Designing a minibinder for a Bacillota oxidoreductase domain

How can a small helical protein grip a surface where oily side chains lie among charged and polar ones? This site, on a Bacillota pyruvate/ketoisovalerate oxidoreductase catalytic domain-containing protein, sets leucine, isoleucine and phenylalanine beside lysine-rich loops. Covering it displaces water, which is costly for any polar group left without a partner.

Target sequence: MTVKNIFISGVGGQGTILAGKVITRALIEHGFDVKMSEIHGMAQRGGSVVTQIRYGEKVYSPVIEKGKADVLLAFEKLEALRYIDFLSNDGTLILNDLEIPPSTVLAGKEKYPENITEFVKNNIKNALIIDAVSKAKELGDVRVQNIILTGALAKVMSFDEEKFVKVIEEVVPEKYVEINVKAFKLGHKLV

Starting binder, 89 residues: QLSKEEQIEDAFETFLRRINVAFYIFEIAVENAILEYKVNLDDDDDDDDDEEALKEFLKKMKKAVEELIEAIELALEIFIESVEKILNQ

Backbone model:
């Protein structure tokens, strides 16, 4: 049984932690051994947030080697470039089509790269680009973009959709369950 | 089904894609180092700040080159592993 590797990257405040929690619990519901690690860069100032998830029959470490990620789930375009070396040759990049300029760009000391999306389409073998922000706004809450992306991941990796819905119902406050289930199903359907 | 030759060709194409990515990231880093250097030169203090701005620019250029080299080495390592796996199947 081959261990599978999920690498998640985003900027603080995008809900990558909830996405990681939902994925991990859903994988446990599938009967897998799961190890997970979260790393917060630039803590407290909305810096990079990385979540590594490994699962399979038996997993000894959550740490993913460069070139070994079966999925790179990137919540922001520049974050995708930062961690692109983790993606395996046959792995899938799931990219949220969202630009969040870092402070160096806002201060005028750096420039946010143009055409990341076009470059990714031309140079990454398996790339899925999703405007999860616009889709979340259509559902009525931009914050559910994280669960839209989780739904796309569940489809790409052929996970049981109903196990994810169950986990969302368990971990999300009751008043937000309906919109998060809709978000998950929407993301699953997009791919 | 892909033949071993076709699988090796696919592995090489993936290697070339990784090289393209490595240079794209390198170009971004260089452009940003140049922009930051220009911003630092536009400050009012011309003498000591100009020399320090140049030192910082050269440090960022060295880092960008080192990261490019590391990315190329990784791409090569992955390619070699892929070919070895194909030849041993």
């Amino acid at each position: 049984m081959t261990v599978k590797n999920i690498f998640i990257s985003g900027v603080g405040g995008q809900g990558t932690i909830l996405a990681g929690k939902v994925i991990t619990r859903a994988l446990i519901e599938h009967g897998f051994d799961v190890k997970m690690s979260e790393i917060h860069g630039m803590a407290q100032r909305g810096g990079s947030v990385v979540t590594q998830i490994r699962y399979g029959e038996k997993v000894y470490s959550p740490v993913i080697e460069k070139g070994k990620a079966d999925v790179l789930l990137a919540f922001e375009k520049l974050e995708a470039l930062r961690y692109i070396d983790f993606l395996s040759n046959d792995g899938t990049l799931i990219l949220n089509d969202l630009e969040i300029p870092p402070s160096t760009v806002l201060a005028g000391k750096e420039k946010y790269p143009e055409n990341i999306t076009e470059f990714v389409k031309n140079n990454i073998k398996n790339a899925l680009i999703i405007d999860a922000v616009s889709k979340a706004k259509e559902l009525g809450d931009v914050r559910v973009q994280n669960i839209i992306l989780t739904g796309a991941l569940a489809k790409v990796m052929s996970f049981d959709e109903e196990k994810f819905v169950k986990v969302i119902e368990e971990v999300v406050p009751e008043k937000y369950v309906e919109i998060n289930v809709k978000a998950f199903k929407l993301g699953h359907k997009l791919v | 089904q892909l033949s071993k030759e076709e699988q090796i060709e696919d592995a090489f194409e993936t290697f070339l894609r990784r090289i393209n990515v490595a240079f794209y990231i390198f170009e971004i880093a260089v452009e940003n180092a140049i922009l930051e250097y220009k911003v630092n030169l536009d400050d009012d203090d011309d003498d000591d700040d100009d020399e320090e701005a140049l030192k910082e620019f050269l440090k960022k250029m060295k880092k960008a080159v080192e990261e490019l080299i590391e990315a190329i080495e990784l791409a090569l390592e992955i390619f070699i592993e892929s070919v070895e796996k194909i030849l041993n199947q």

All structures and binding effects here are computed, and none is measured. Each round makes replacements in the reference, the best design so far. Residues belong to the binder unless marked as the target's.

1. What does V21F+Y24F+D48L do to the starting design? Prediction: Computed binding goes down. On the first helix, F21 keeps valine's contacts with target I84 and F119 and adds target L81, V120, N123 and I124. F24 stays against target L81 and F119, and position 48 has no steady contact either way. Broader packing brings no net benefit, and the contacts do not reveal why.

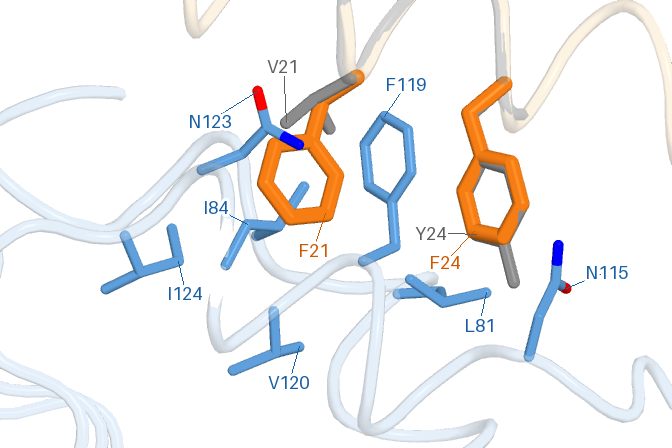
V21F+Y24F near target L81, I84 and F119, with old side chains gray, new ones orange and target residues blue. Each close-up shows one of several predicted models, with close polar atoms joined by dashes; some don't hold up in repeat predictions, and the text doesn't count them.

2. How does I25F fare? Prediction: It is expected to be a much weaker binder. Isoleucine only grazes target L81 and I84. Phenylalanine settles against target L81, but V21 loses target I84, suggesting that the bulky ring disturbs neighboring packing.

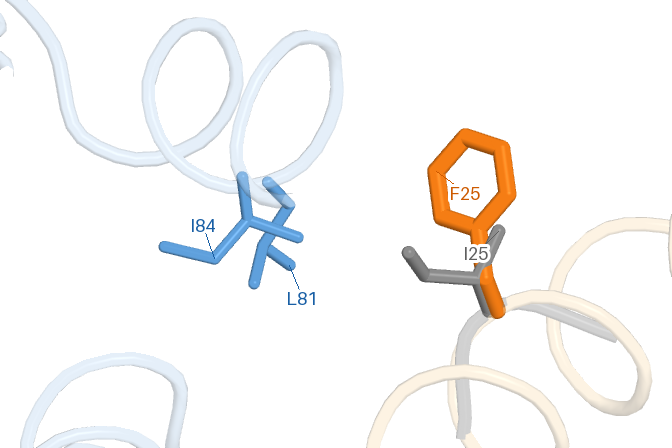
I25F beside target L81 and I84.

3. What follows from L74P, in the second helix? Prediction: Computed binding falls sharply. Leucine's packing against target K66 and D85 disappears, as do the E81 salt bridge to target K68 and the S82 hydrogen bond to target N89. Proline lacks a backbone NH and probably distorts the helix.

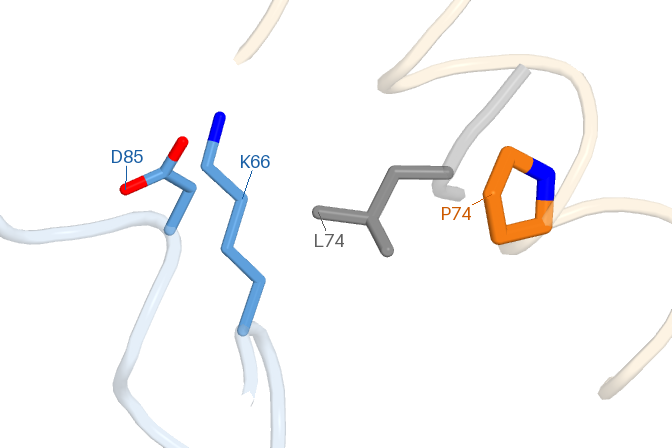
L74P beside target K66 and D85.

4. What about V21M+L35P+E81D? Prediction: A weaker binder is expected. M21 adds target I124 to the existing contacts, but P35 loses target K109 and E110, and the shorter D81 no longer pairs with target K68. Helix strain or lost reach could contribute, though the effects cannot be separated.

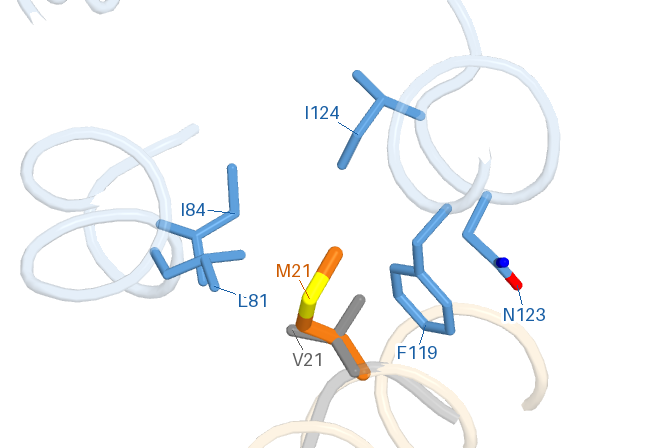
V21M near target I84, F119 and I124.

5. How does R18E affect binding? Prediction: Computed binding drops steeply. Arginine hydrogen-bonds to target N89 and the backbone of target L87. Glutamate reverses the charge and cannot donate such bonds, a plausible cause, but the variant cannot be placed reliably, so its contacts are unknown.

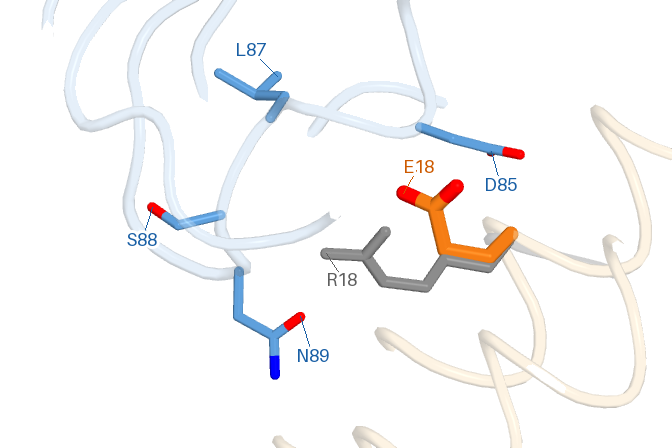
R18E, laid onto the earlier design's pose, near target L87, S88 and N89.

6. What happens with L74E? Prediction: A much weaker binder is expected. Glutamate still lies against target K66 but loses target D85. As with proline, leucine's fit is gone, and here repulsion between carboxylates may add to the cost.

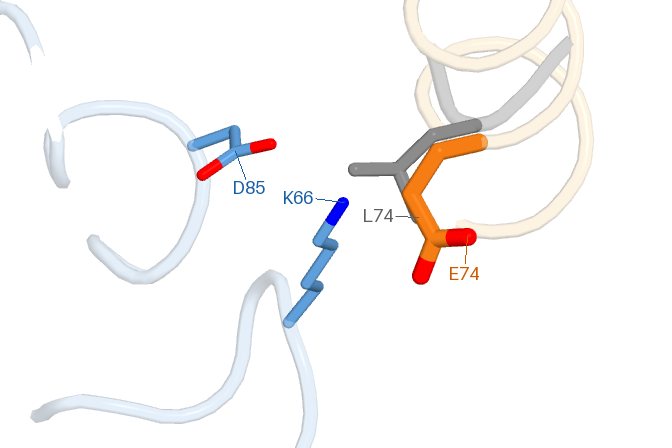
L74E with target K66 and D85.

7. What does L35F change? Prediction: Computed binding stays about the same, so the reference stands. The ring keeps target K109 and E110 and adds target K111, while R17 loses its packing against target N123. This loop seems to accept either hydrophobic side chain.

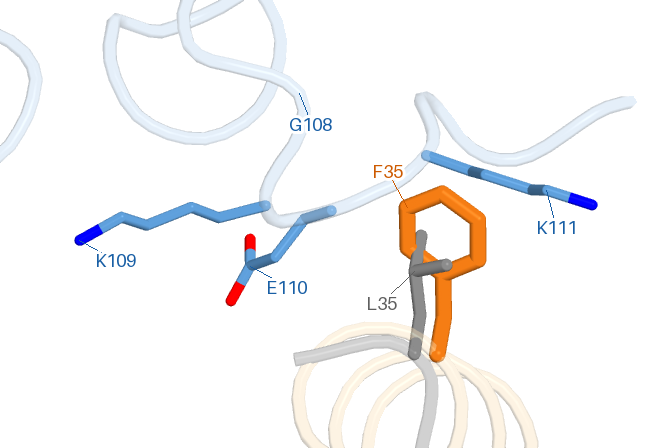
L35F along target K109, E110 and K111.

8. How does R17M+Y24W+L74Q compare? Prediction: Computed binding goes far down. M17 retains target N123, and W24 adds target I116 to the tyrosine's contacts. Q74 keeps target K66 but loses target D85, echoing the other replacements of L74, although it cannot be singled out here.

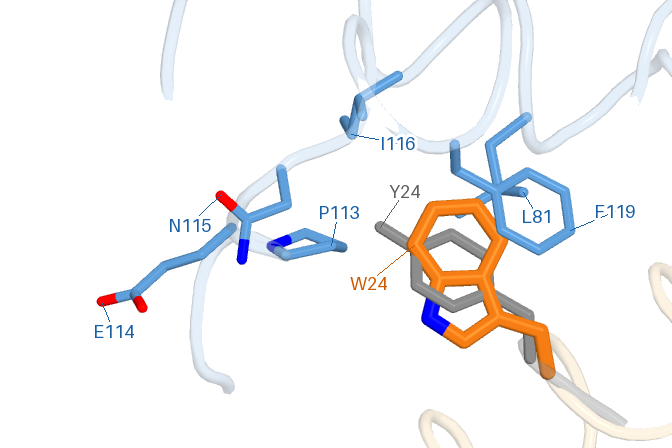
Y24W among target L81, I116 and F119.

9. What comes of T14H? Prediction: Computed binding goes up, and this becomes the reference. Threonine simply rests against target N89. Histidine also hydrogen-bonds to that residue's backbone and reaches target K125. Its larger polar ring apparently outweighs the loss of R17 packing with target N123 and of the S82 bond to target N89.

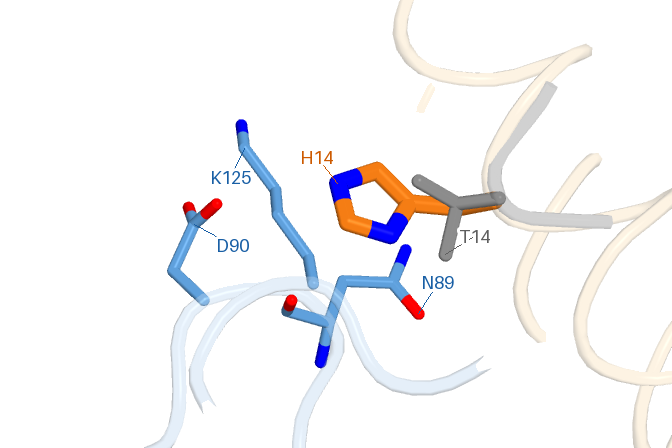
T14H near target N89, D90 and K125.

10. With H14 in place, what does D10E+E67R+A71S do? Prediction: It is expected to be a stronger binder, and all three replacements carry forward. E10 keeps the salt bridge to target K125 without aspartate's closeness to negative target D90. On the second helix, two previously little-engaged positions form hydrogen bonds: R67 to the backbone of target L81, and S71 to target D85. I25 also closes onto target L81. Any of these could contribute.

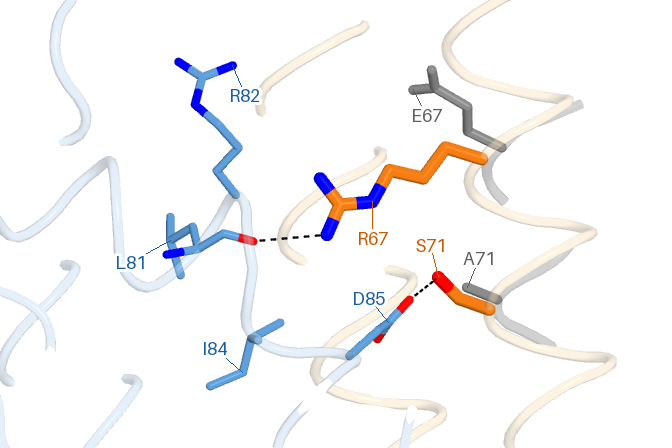
E67R+A71S near target L81, R82 and D85.

11. What is the effect of E36N on this reference? Prediction: Computed binding is essentially unchanged, and E36 stays. Asparagine removes a like charge near target E110 and keeps the backbone-to-backbone hydrogen bond with target K109, but gives up packing against that lysine. The effects may cancel.

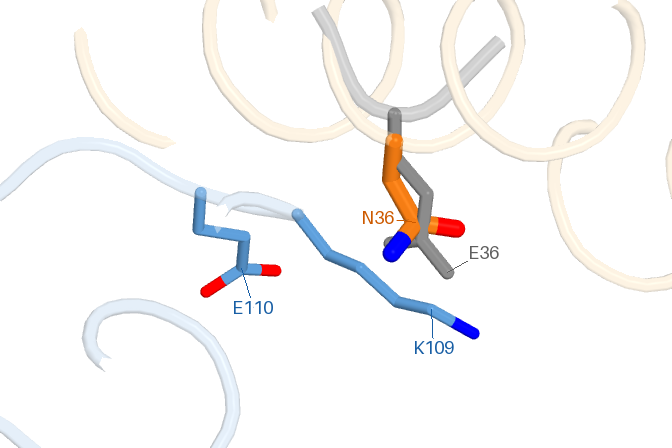
E36N beside target K109 and E110.

12. And N40E? Prediction: Computed binding holds level, so the replacement is not kept. Asparagine only brushes target K109, whereas glutamate forms a salt bridge with it; meanwhile H14 slips off target K125. Ion pairs exposed to water often yield little, which may apply here.

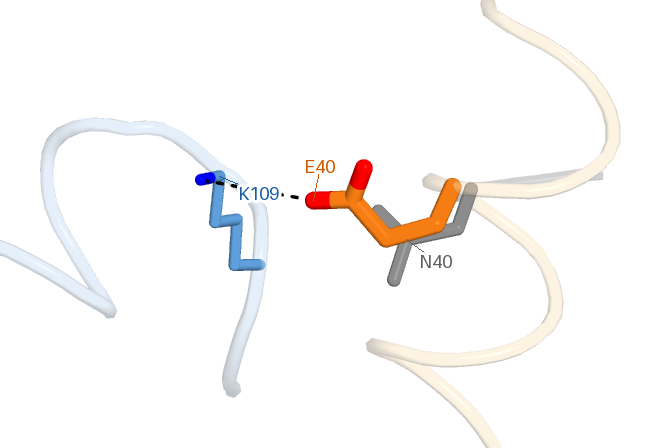
N40E with target K109.

13. Where does I28F+N32E+N40Y lead? Prediction: Computed binding goes down. F28 still meets target P113, but Y40 finds no lasting partner. E32 loses asparagine's packing with target E110 and its hydrogen bond to the backbone of target K111, while E36 detaches from target K109. An acid in place of a hydrogen-bond donor may loosen this whole stretch, though N32E is not tested alone.

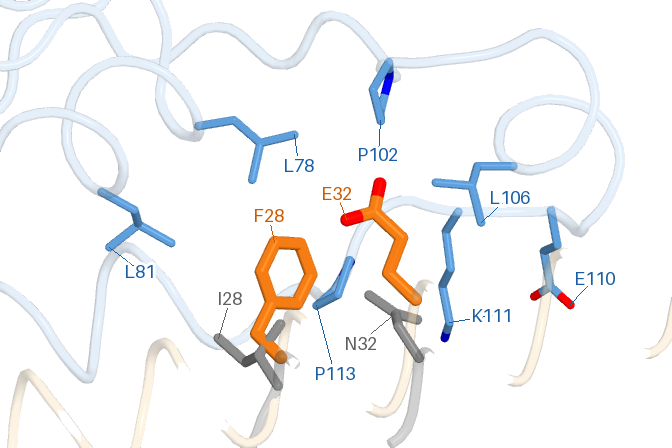
I28F+N32E near target E110, K111 and P113.

14. How does N20I+I25V+K60M turn out? Prediction: A comparable binder is expected, and the reference stays. I20 trades a hydrogen bond to target N123 for packing against target F119. The smaller V25 only skims target L81, and position 60 remains marginal near target E110. Elsewhere, E36 gains packing with target E110 and Y24 loses a hydrogen bond to the backbone of target I116. Gains and losses seem to balance.

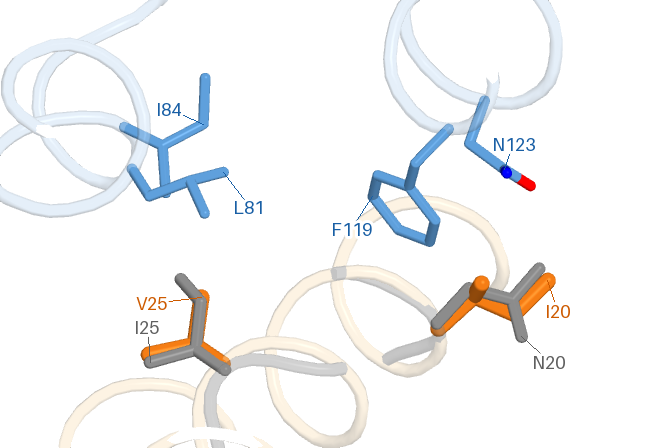
N20I+I25V near target L81, F119 and N123.

15. What does N40A do? Prediction: Computed binding hardly moves, and N40 is retained. Alanine gives up only a glancing contact with target K109, consistent with a position that contributes little.

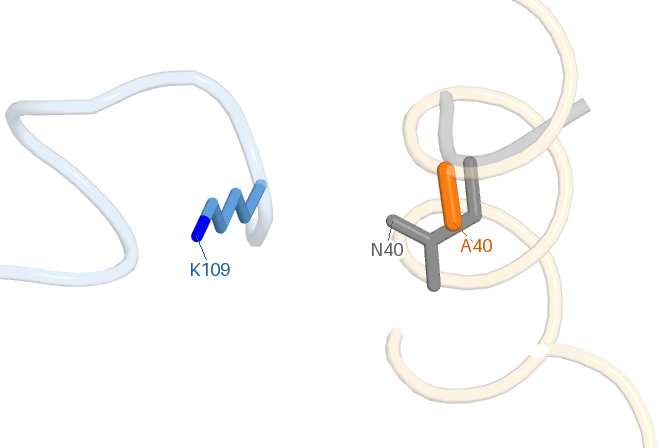
N40A with target K109.

16. What results from Y24I? Prediction: It is expected to be a weaker binder. Isoleucine keeps target F119 but loses target L81 and the bond to the backbone of target I116. V21 shifts from target I84 to target N123, I25 loses target L81, and H14 loses target K125. A short, branched side chain probably cannot span the patch as a ring does.

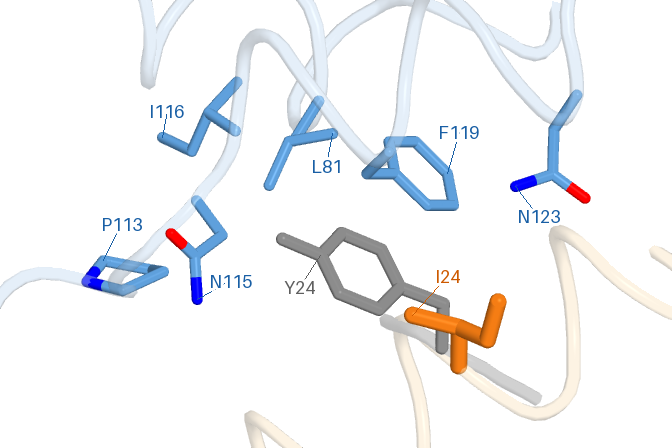
Y24I among target L81, I116 and F119.

17. What results from Y24F alone? Prediction: Computed binding is about equal, so tyrosine stays. Phenylalanine also lacks the bond to target I116, yet it keeps target L81 and F119 and touches target N115. The ring therefore seems to matter more than the hydroxyl. This also hints that round 1 suffers from its other replacements, although the reference differs.

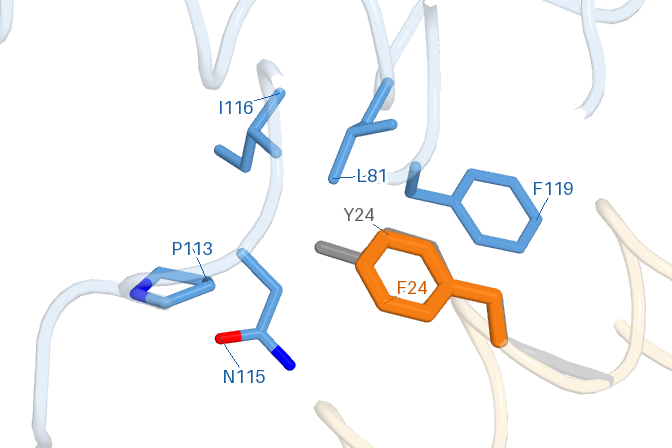
Y24F among target L81, N115 and F119.

18. How does R17Q+I25T+E36F fare? Prediction: Computed binding declines. Q17 moves against target N123, while N20 loses its hydrogen bond there. The smaller, polar T25 scarcely reaches target L81. F36 preserves the contacts with target K109 and removes the like charge near target E110, and L35 gains target K111. The losses may dominate, but no single replacement can be blamed.

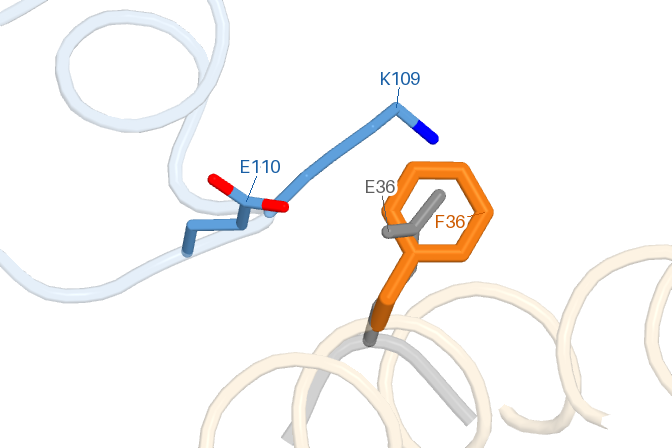
E36F beside target K109 and E110.

The best design overall is the reference from round 10, which carries D10E+T14H+E67R+A71S. It is expected to be a stronger binder than the start, and its interface is modelled with confidence.

Final sequence: QLSKEEQIEEAFEHFLRRINVAFYIFEIAVENAILEYKVNLDDDDDDDDDEEALKEFLKKMKKAVERLIESIELALEIFIESVEKILNQ

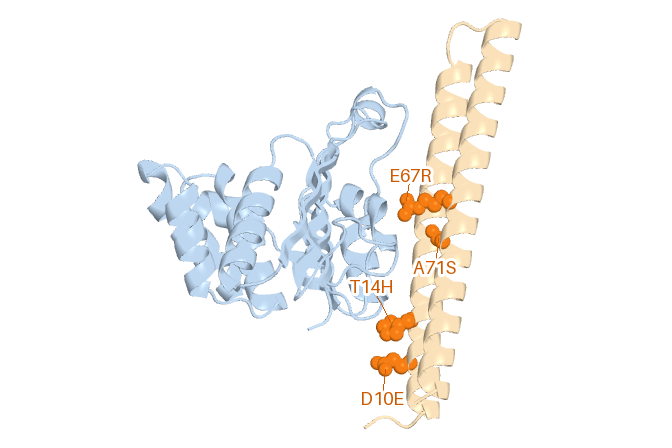
The final complex, with the target pale blue, the binder pale orange and side chains that differ from the start as orange spheres.

What does this target want from a binder? The predictions favor a hydrophobic strip on the first helix, with V21, Y24, I25 and I28 covering target L81, I84, P113 and F119. Position 24 does best with tyrosine or phenylalanine, and position 25 with a modest aliphatic side chain. Leucine or phenylalanine at 35 lies along target K109 and E110, while on the second helix leucine at 74 suits target K66 and D85.

Around that packing, the predictions favor hydrogen-bonding side chains that reach the target's backbone: H14, R18, N32 and R67. S71 bonds to target D85 and E10 pairs with target K125, though their benefit is seen only together with R67. Positions 36 and 40 tolerate the single replacements tried, without gain.

The predictions argue against an acid at 18 or 74, a bulky ring at 25, loss of the ring at 24 and proline at 74. Proline at 35 and an acid at 32 are also suspect, on evidence from combined replacements. An added contact alone does not ensure better computed binding, so each replacement is best judged together with what its neighbors gain or lose.